# Substitutions in a nanobody against a Propionibacteriales toxin

One loop aspartate on the target, a toxin from Propionibacteriales, draws three side chains of the starting nanobody around it. Nothing here rests on measured binding: every structure and every effect is predicted.

Target sequence, possibly a single domain of the toxin: MFGSGVDPAGPTSYLGLVTEDPIVAPSALKHGLDEPEILHAYRNPVRIWHLGDGFTMIVGPNQSAIFLEIGYVDGDHVHVIVHAMRAREKFLR

Starting nanobody (VHH): DVQLQASGGGSVQAGGSLRLSCVASQNISPDVVPGWYRQVPGSQRERVALIVGGRTIYAGSVEGRFTISRDNAKNSIYLQMNNLKPEDSAVYYCRAIEEPDYWGQGTQVTVSS

Co-folded model of the target and the binder:
């Protein structure tokens, strides 16, 4: 059972809000995920939480359908992924 | 719990410079994304500058005038603000971005014409 949030339409470059692929910050790599699986989950959100001050948490699957939690902040025309790990249970219910 | 303490705000005439400092109470992981945000009354806090790895990102309105930096040995994050304009007047907050986020208390910058 997933929590509330806006409908996950996913980021789209034609809206002018995000014009480049996201930047994966070093902090996003600390839990051992590789960049391709982080990006796969980022591009395929099933849940989105807008937590304020430009921070967004999403849950999405990697290429093996394992749910990851991905946290990012707004950059200038780009998202900066600062957090990524296998989704904790609090984000899956 | 990491606490961030920002300082260096004040009043300055347009065209002037200020340097903001933000000191952490404990060592900040080198992987953390440091940033400066600002807020005018009635608005949301807006991103001014971030450091992401070796890359810096600036709001368009400050690019070329502001420089963010960090000194890991001093657990400090800086914002050098040159050629200040009245529209730069705001409360400035440092932020260390991770899960969880850490925010400093604000420091007021007032730029008079």
């Amino acid at each position: 059972m997933f929590g509330s949030g806006v409908d996950p339409a996913g980021p789209t470059s034609y809206l002018g809000l995000v014009t480049e692929d996201p930047i994966v910050a070093p902090s996003a790599l600390k839990h051992g995920l590789d960049e391709p699986e982080i990006l796969h989950a980022y591009r395929n959100p099933v849940r989105i939480w807008h937590l304020g001050d430009g921070f967004t948490m999403i849950v999405g699957p990697n290429q093996s359908a394992i749910f990851l939690e991905i946290g990012y902040v707004d950059g200038d025309h780009v998202h900066v992924i600062v957090h990524a790990m296998r989704a904790r249970e609090k984000f899956l219910r | 719990d990491v606490q961030l303490q920002a300082s260096g705000g004040g009043s300055v005439q347009a065209g002037g410079s200020l340097r903001l400092s933000c000191v952490a109470s404990q060592n900040i992981s080198p992987d953390v994304v440091p940033g400066w945000y600002r807020q005018v009354p009635g608005s949301q806090r807006e991103r001014v500058a971030l450091i992401v790895g070796g890359r810096t990102i600036y709001a368009g309105s400050v690019e070329g005038r502001f420089t963010i930096s960090r000194d890991n040995a001093k657990n400090s994050i800086y914002l050098q603000m040159n050629n200040l304009k009245p529209e730069d007047s705001a409360v400035y907050y440092c932020r260390a971005i991770e899960e969880p986020d850490y925010w400093g208390q604000g420091t007021q910058v007032t730029v008079s014409s």

Numbering runs sequentially along each chain and follows no antibody scheme. The aspartate is target D53, met by binder R45, R95 and W103. Nearby, binder CDR1 and CDR2 lie along target I23 to S27, CDR2 also reaches the G75–D76 loop, and CDR3 extends toward K30, V82 and H83. Each step tests a substitution in the working design, the best sequence up to that point.

## Step 1. E99D

The predicted effect of E99D is reduced target engagement. In CDR3, E99 rests against target H83 and forms a salt bridge with R88, while the variant has no reliable bound model. Aspartate keeps the charge but is one methylene shorter, so it may lack the reach for this surface. E99 stays.

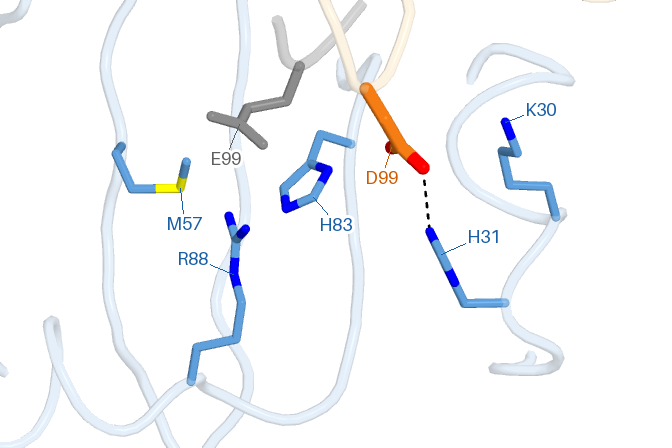
E99D near target K30, H83 and R88, with the old side chain gray, the new one orange and target residues blue. Throughout, dashed lines are the polar contacts of just the one model drawn; the discussion ignores those that don't recur across predictions.

## Step 2. G53W

In the computational screen, G53W is predicted to weaken binding greatly. Binder G53, in CDR2, only grazes target P26, and with tryptophan no convincing complex emerges. A large, rigid indole is probably hard to accommodate so close to the target backbone. The substitution is dropped.

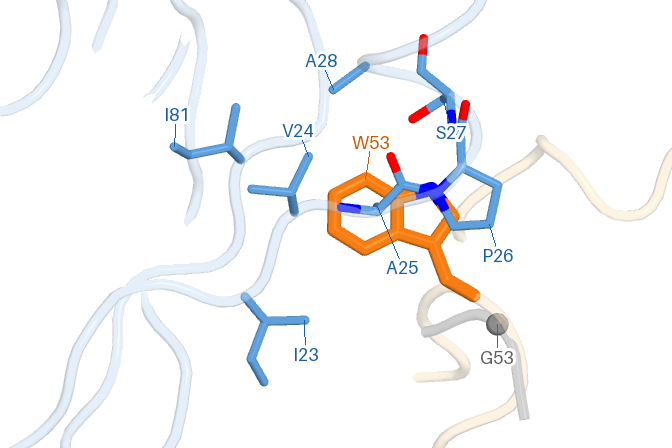
G53W laid onto the earlier pose, beside target I23 through A28.

## Step 3. R55K

Following R55K, the nanobody is expected to bind less tightly. CDR2 residue R55 lies against target I23, and the lysine variant cannot be placed with confidence. Both residues are positive, which suggests that arginine's length or flat guanidinium group matters here. R55 stays.

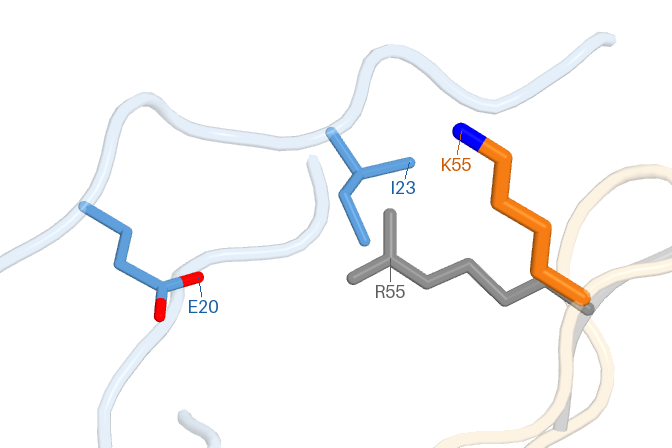
R55K with target E20 and I23.

## Step 4. G53Q

Swapped into the working design, G53Q boosts predicted binding. Where glycine hardly reached the target, glutamine leans on P26 and hydrogen bonds to the backbone of V24. A slender side chain with an amide tip plausibly suits this mix of proline ring and accessible backbone.

Elsewhere, binder E99 gains a hydrogen bond to target H83, while binder R47 loses its bond to the G75 backbone and binder I57 its contact with D76. G53Q is carried forward.

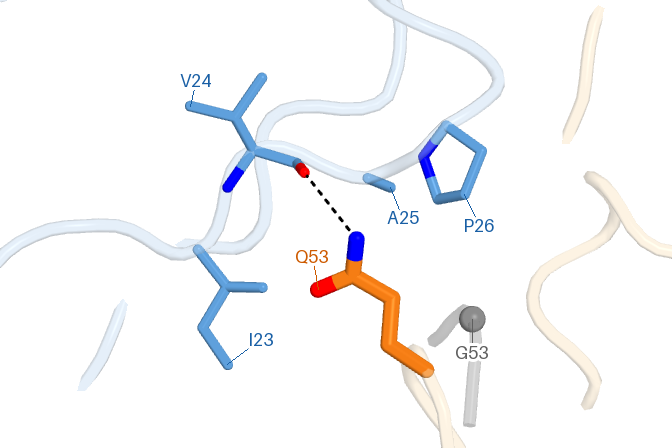
G53Q with target I23, V24, A25 and P26.

## Step 5. Q53V

The Q53V mutant shows sharply diminished binding in the model, and no dependable pose. Valine cannot make glutamine's side-chain hydrogen bond to target V24, but neither could glycine, so branching close to the backbone may also strain the CDR2 turn. Q53 stays.

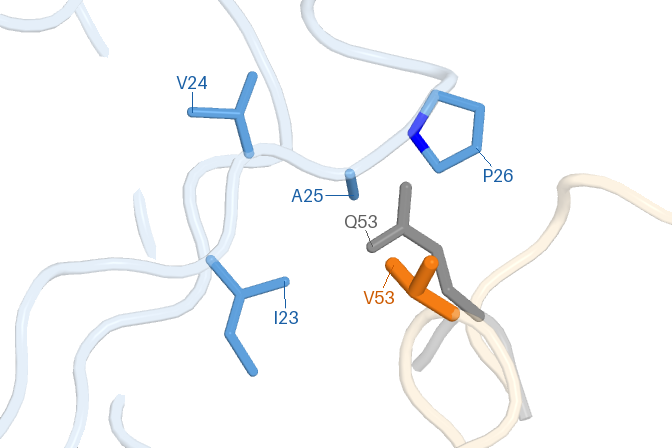
Q53V laid onto the earlier pose, beside target I23 through P26.

## Step 6. V33T

For V33T, the computed call is much weaker binding. V33 in CDR1 lightly touches target A25 and V82, and the threonine variant yields no trustworthy complex. The two side chains are similar in shape, so the likely cost is a hydroxyl in nonpolar surroundings. V33 stays.

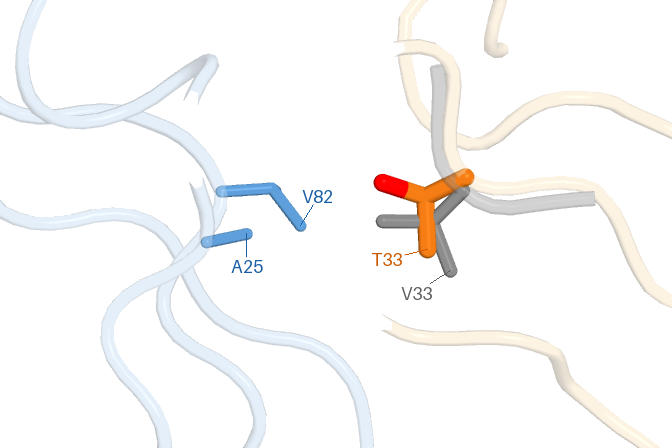
V33T laid onto the earlier pose, with target A25 and V82.

## Step 7. A59P

With A59P, predicted target engagement is comparable to that of the working design. A59, at the end of CDR2, has no persistent target contact, and proline just brushes target D76. The position seems peripheral enough to tolerate the ring without profiting from it. A59 stays.

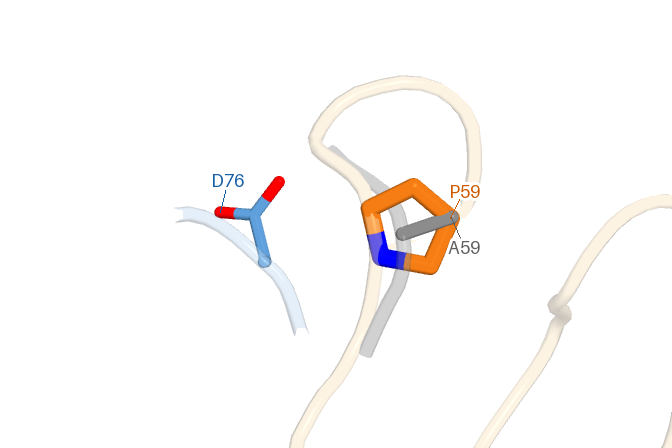
A59P beside target D76.

## Step 8. I97V

The screen predicts that I97V weakens binding severely. I97 in CDR3 sits against target V73 and V82, two strand residues that offer a hydrophobic surface. Valine is only one carbon smaller, yet the modelled complex becomes uncertain, which suggests a need for a close fit. I97 stays.

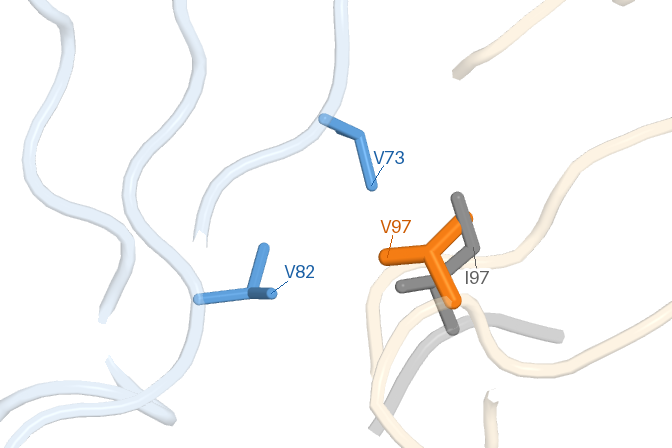
I97V with target V73 and V82.

## Step 9. D31L

After D31L, the nanobody is expected to bind far less tightly. Binder D31, in CDR1, lies against target P26, and leucine leaves no well-defined pose. Aspartate may be favored by the start of the target helix and the positive K30 nearby, though its contact with P26 does not establish this. D31 stays.

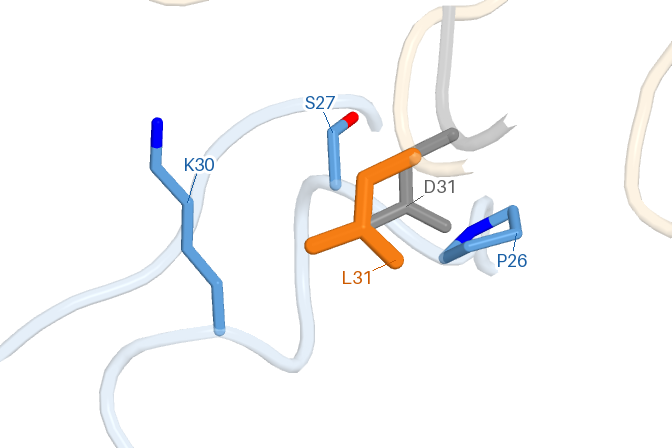
D31L with target P26, S27 and K30.

## Step 10. I97D

Introducing I97D heavily impairs predicted binding, and no credible complex is found. A carboxylate replaces the hydrocarbon facing target V73 and V82, where it would presumably shed water without gaining a polar partner. The working design keeps I97.

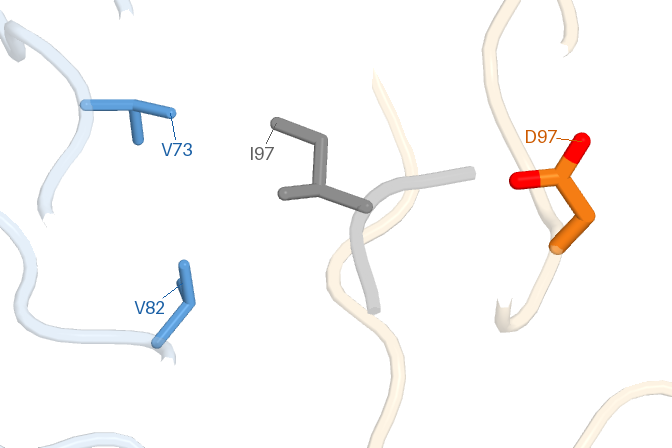
I97D laid onto the earlier pose, with target V73 and V82.

## Step 11. L50T

Modelled binding of the L50T mutant is greatly diminished. L50 in CDR2 makes only glancing contact with target V73, D74, G75 and V80, yet the variant has no reliable pose. Threonine is shorter, branched nearer the backbone and more polar, and this step cannot separate those effects. L50 stays.

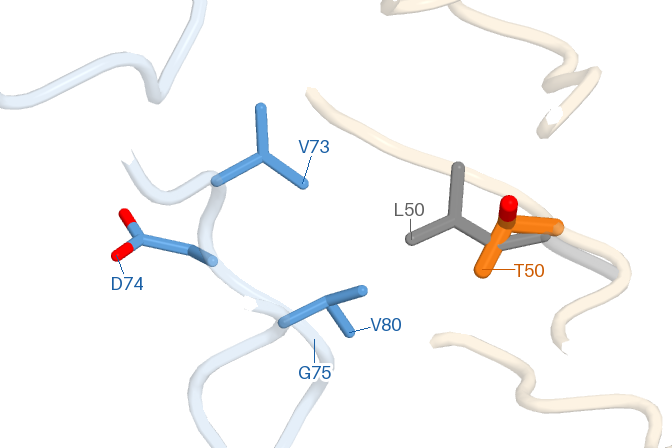
L50T laid onto the earlier pose, with target V73, D74, G75 and V80.

## Step 12. L50V

The computed call for L50V is much weaker binding, again without a settled pose. Valine is nonpolar, so threonine's hydroxyl is unlikely to be the whole explanation for step 11. Leucine's reach toward target V73 and V80 may matter. The substitution is dropped.

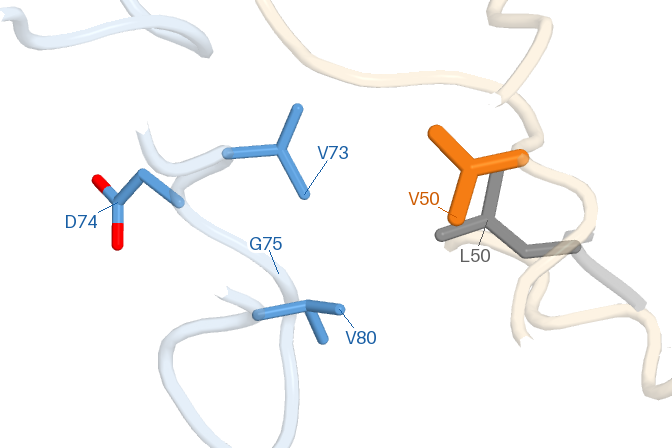
L50V with target V73, D74, G75 and V80.

## Step 13. L50F

The predicted effect of L50F is a large reduction in target engagement, with no convincing complex. Since both smaller and larger side chains fare poorly, leucine's particular shape seems to count. Its light target contacts do not explain such sensitivity, and it may also support neighboring binder residues. L50 stays.

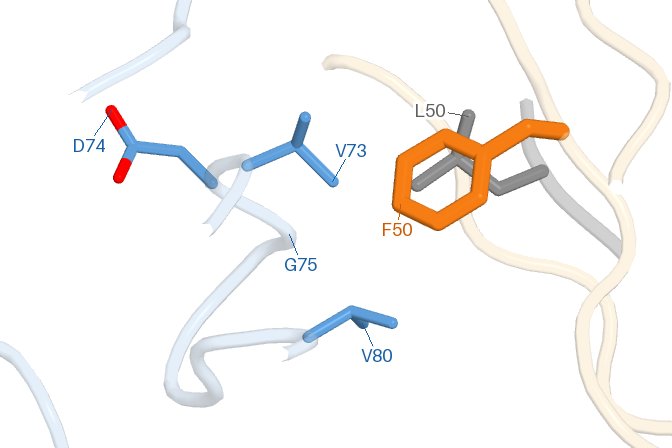
L50F with target V73, D74, G75 and V80.

## Step 14. E98H

In the screen, E98H is predicted to weaken binding substantially. CDR3 residue E98 forms a salt bridge with target K30, and the histidine variant cannot be docked with confidence. A mostly neutral imidazole is probably a poor partner for the lysine. E98 stays.

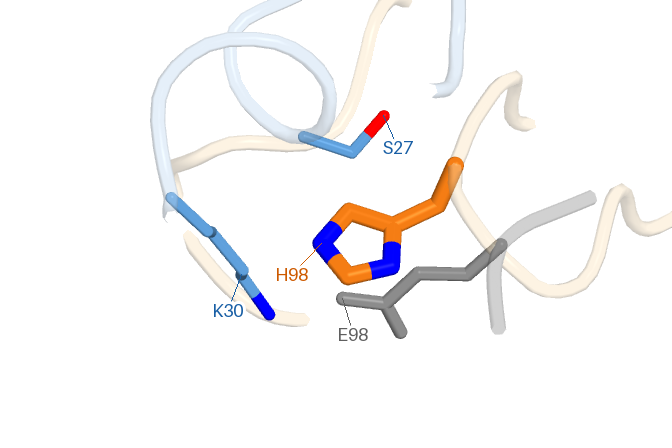
E98H with target S27 and K30.

## Step 15. E98D

Following E98D, the nanobody is expected to bind more tightly. Aspartate retains the salt bridge with target K30, so the contacts alone do not account for the gain. A shorter side chain may hold the same charge pair with less flexibility to lose. E98D joins G53Q in the working design.

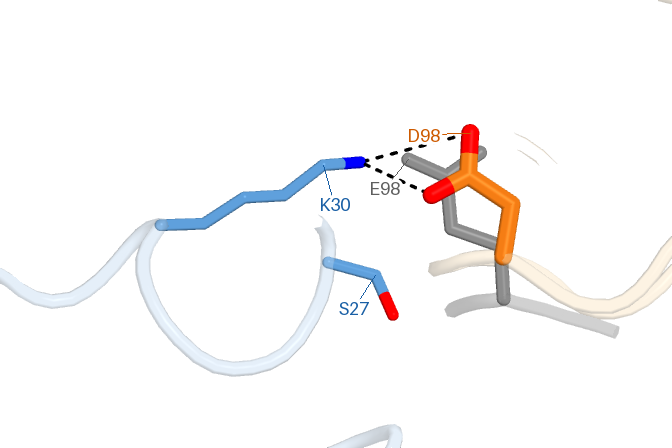
E98D with target S27 and K30.

## Step 16. I97Y

Placed in the working design, I97Y impairs predicted binding. Isoleucine contacts target V73 and V82, whereas tyrosine keeps V82, gives up V73 and reaches F55 and H83. The new contacts apparently do not make up for isoleucine's fit against the two valines. I97 stays.

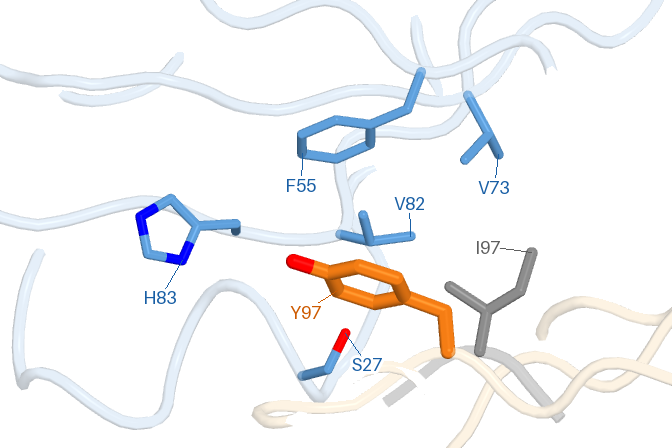
I97Y with target F55, V73, V82 and H83.

## Step 17. E99F

The E99F mutant shows enhanced binding in the model. Glutamate lies against target H83 and hydrogen bonds to target H31 and H83. Phenylalanine forfeits those bonds, keeps the H83 contact and nestles among target F2, L51, F55, M57 and F91. Binder V33 also firms up against target V82, and binder V52 against A25.

Covering this largely hydrophobic patch probably outweighs the lost polar contacts. Read with step 1, the position appears to reward reach and nonpolar surface more than negative charge. E99F is carried forward.

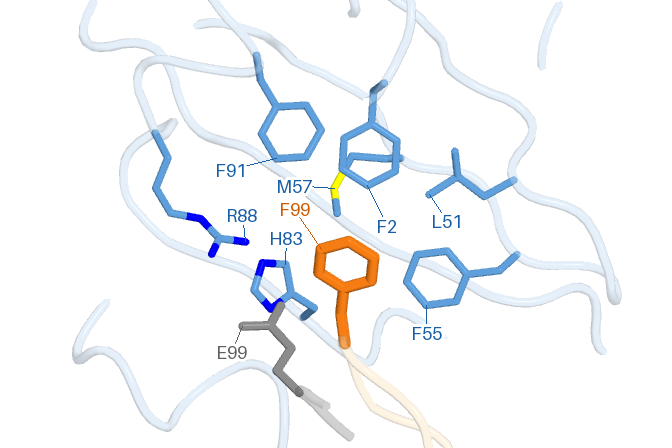
E99F among target F2, L51, F55, M57, H83 and F91, with the old binder laid onto the new pose.

## Step 18. P34A

For P34A, the computed call is weaker binding. Neither proline nor alanine at this CDR1 position holds a lasting target contact. However, binder R45 loses its packing against target D53, and binder V52 comes away from I23 and V80. Proline may act indirectly, by shaping the backbone that supports the binding face. P34 stays.

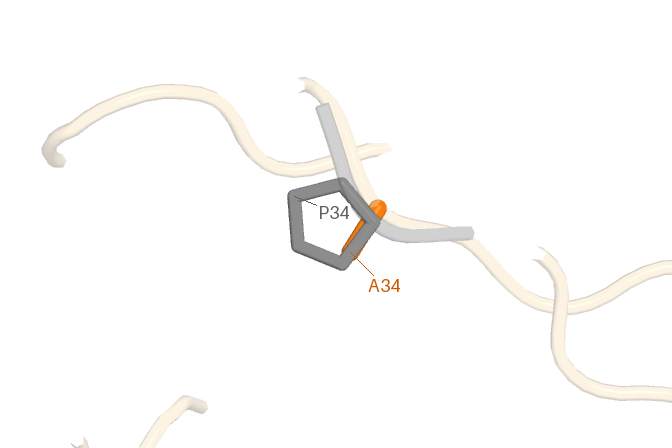
P34A, with no target residue close enough to be drawn.

## Step 19. D31P

With D31P, predicted target engagement falls steeply and no dependable pose remains. Binder D31 rests on target P26 and shares a backbone-to-backbone hydrogen bond with S27. Proline restricts the backbone and could disturb that pairing. Like leucine in step 9, it also removes the carboxylate, which may be the common cost. D31 stays.

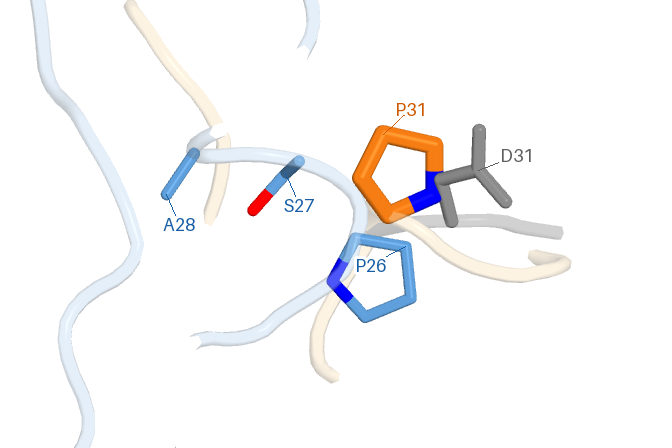
D31P laid onto the earlier pose, with target P26, S27 and A28.

## The resulting design

The best design overall is G53Q+E98D+E99F. It is predicted to bind far better than the starting nanobody, and its interface is modelled with confidence.

Final sequence: DVQLQASGGGSVQAGGSLRLSCVASQNISPDVVPGWYRQVPGSQRERVALIVQGRTIYAGSVEGRFTISRDNAKNSIYLQMNNLKPEDSAVYYCRAIDFPDYWGQGTQVTVSS

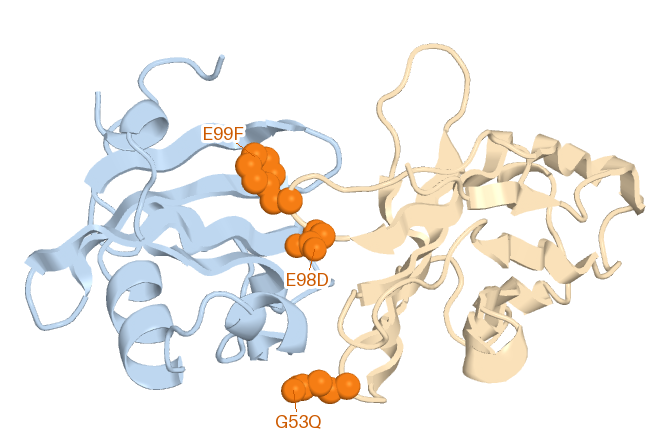
The whole final complex, with the target pale blue, the binder pale orange and the substituted side chains Q53, D98 and F99 as orange spheres.

## What this target wants from a binder

The predictions favor a CDR3 with three distinct chemistries in a row. Binder position 97 takes isoleucine against target V73 and V82, position 98 a short acid for K30, and position 99 an aromatic ring for the patch of F2, L51, F55, M57, H83 and F91.

In CDR1 and CDR2, they favor D31 beside target P26 and S27, nonpolar V33 against V82, and P34 and L50 as likely supports. Binder Q53 suits target P26, although its hydrogen bond to V24 is absent from the final model. Binder R55 lies on target I23 and, in that model, forms a salt bridge with E20.

Other contacts are modelled but untested by substitution. Binder R45, R95 and W103 surround target D53, binder R47 and I57 hold the loop around G75 and D76, and binder V52 covers I23, A25 and V80.

The predictions argue against polarity at binder position 33, resizing the side chains at 50 and 97, removing the acids at 31 and 98, and placing tryptophan or valine at 53. Conservative substitutions need checking too: E99D, R55K and I97V all lower predicted binding, while the equally modest E98D raises it.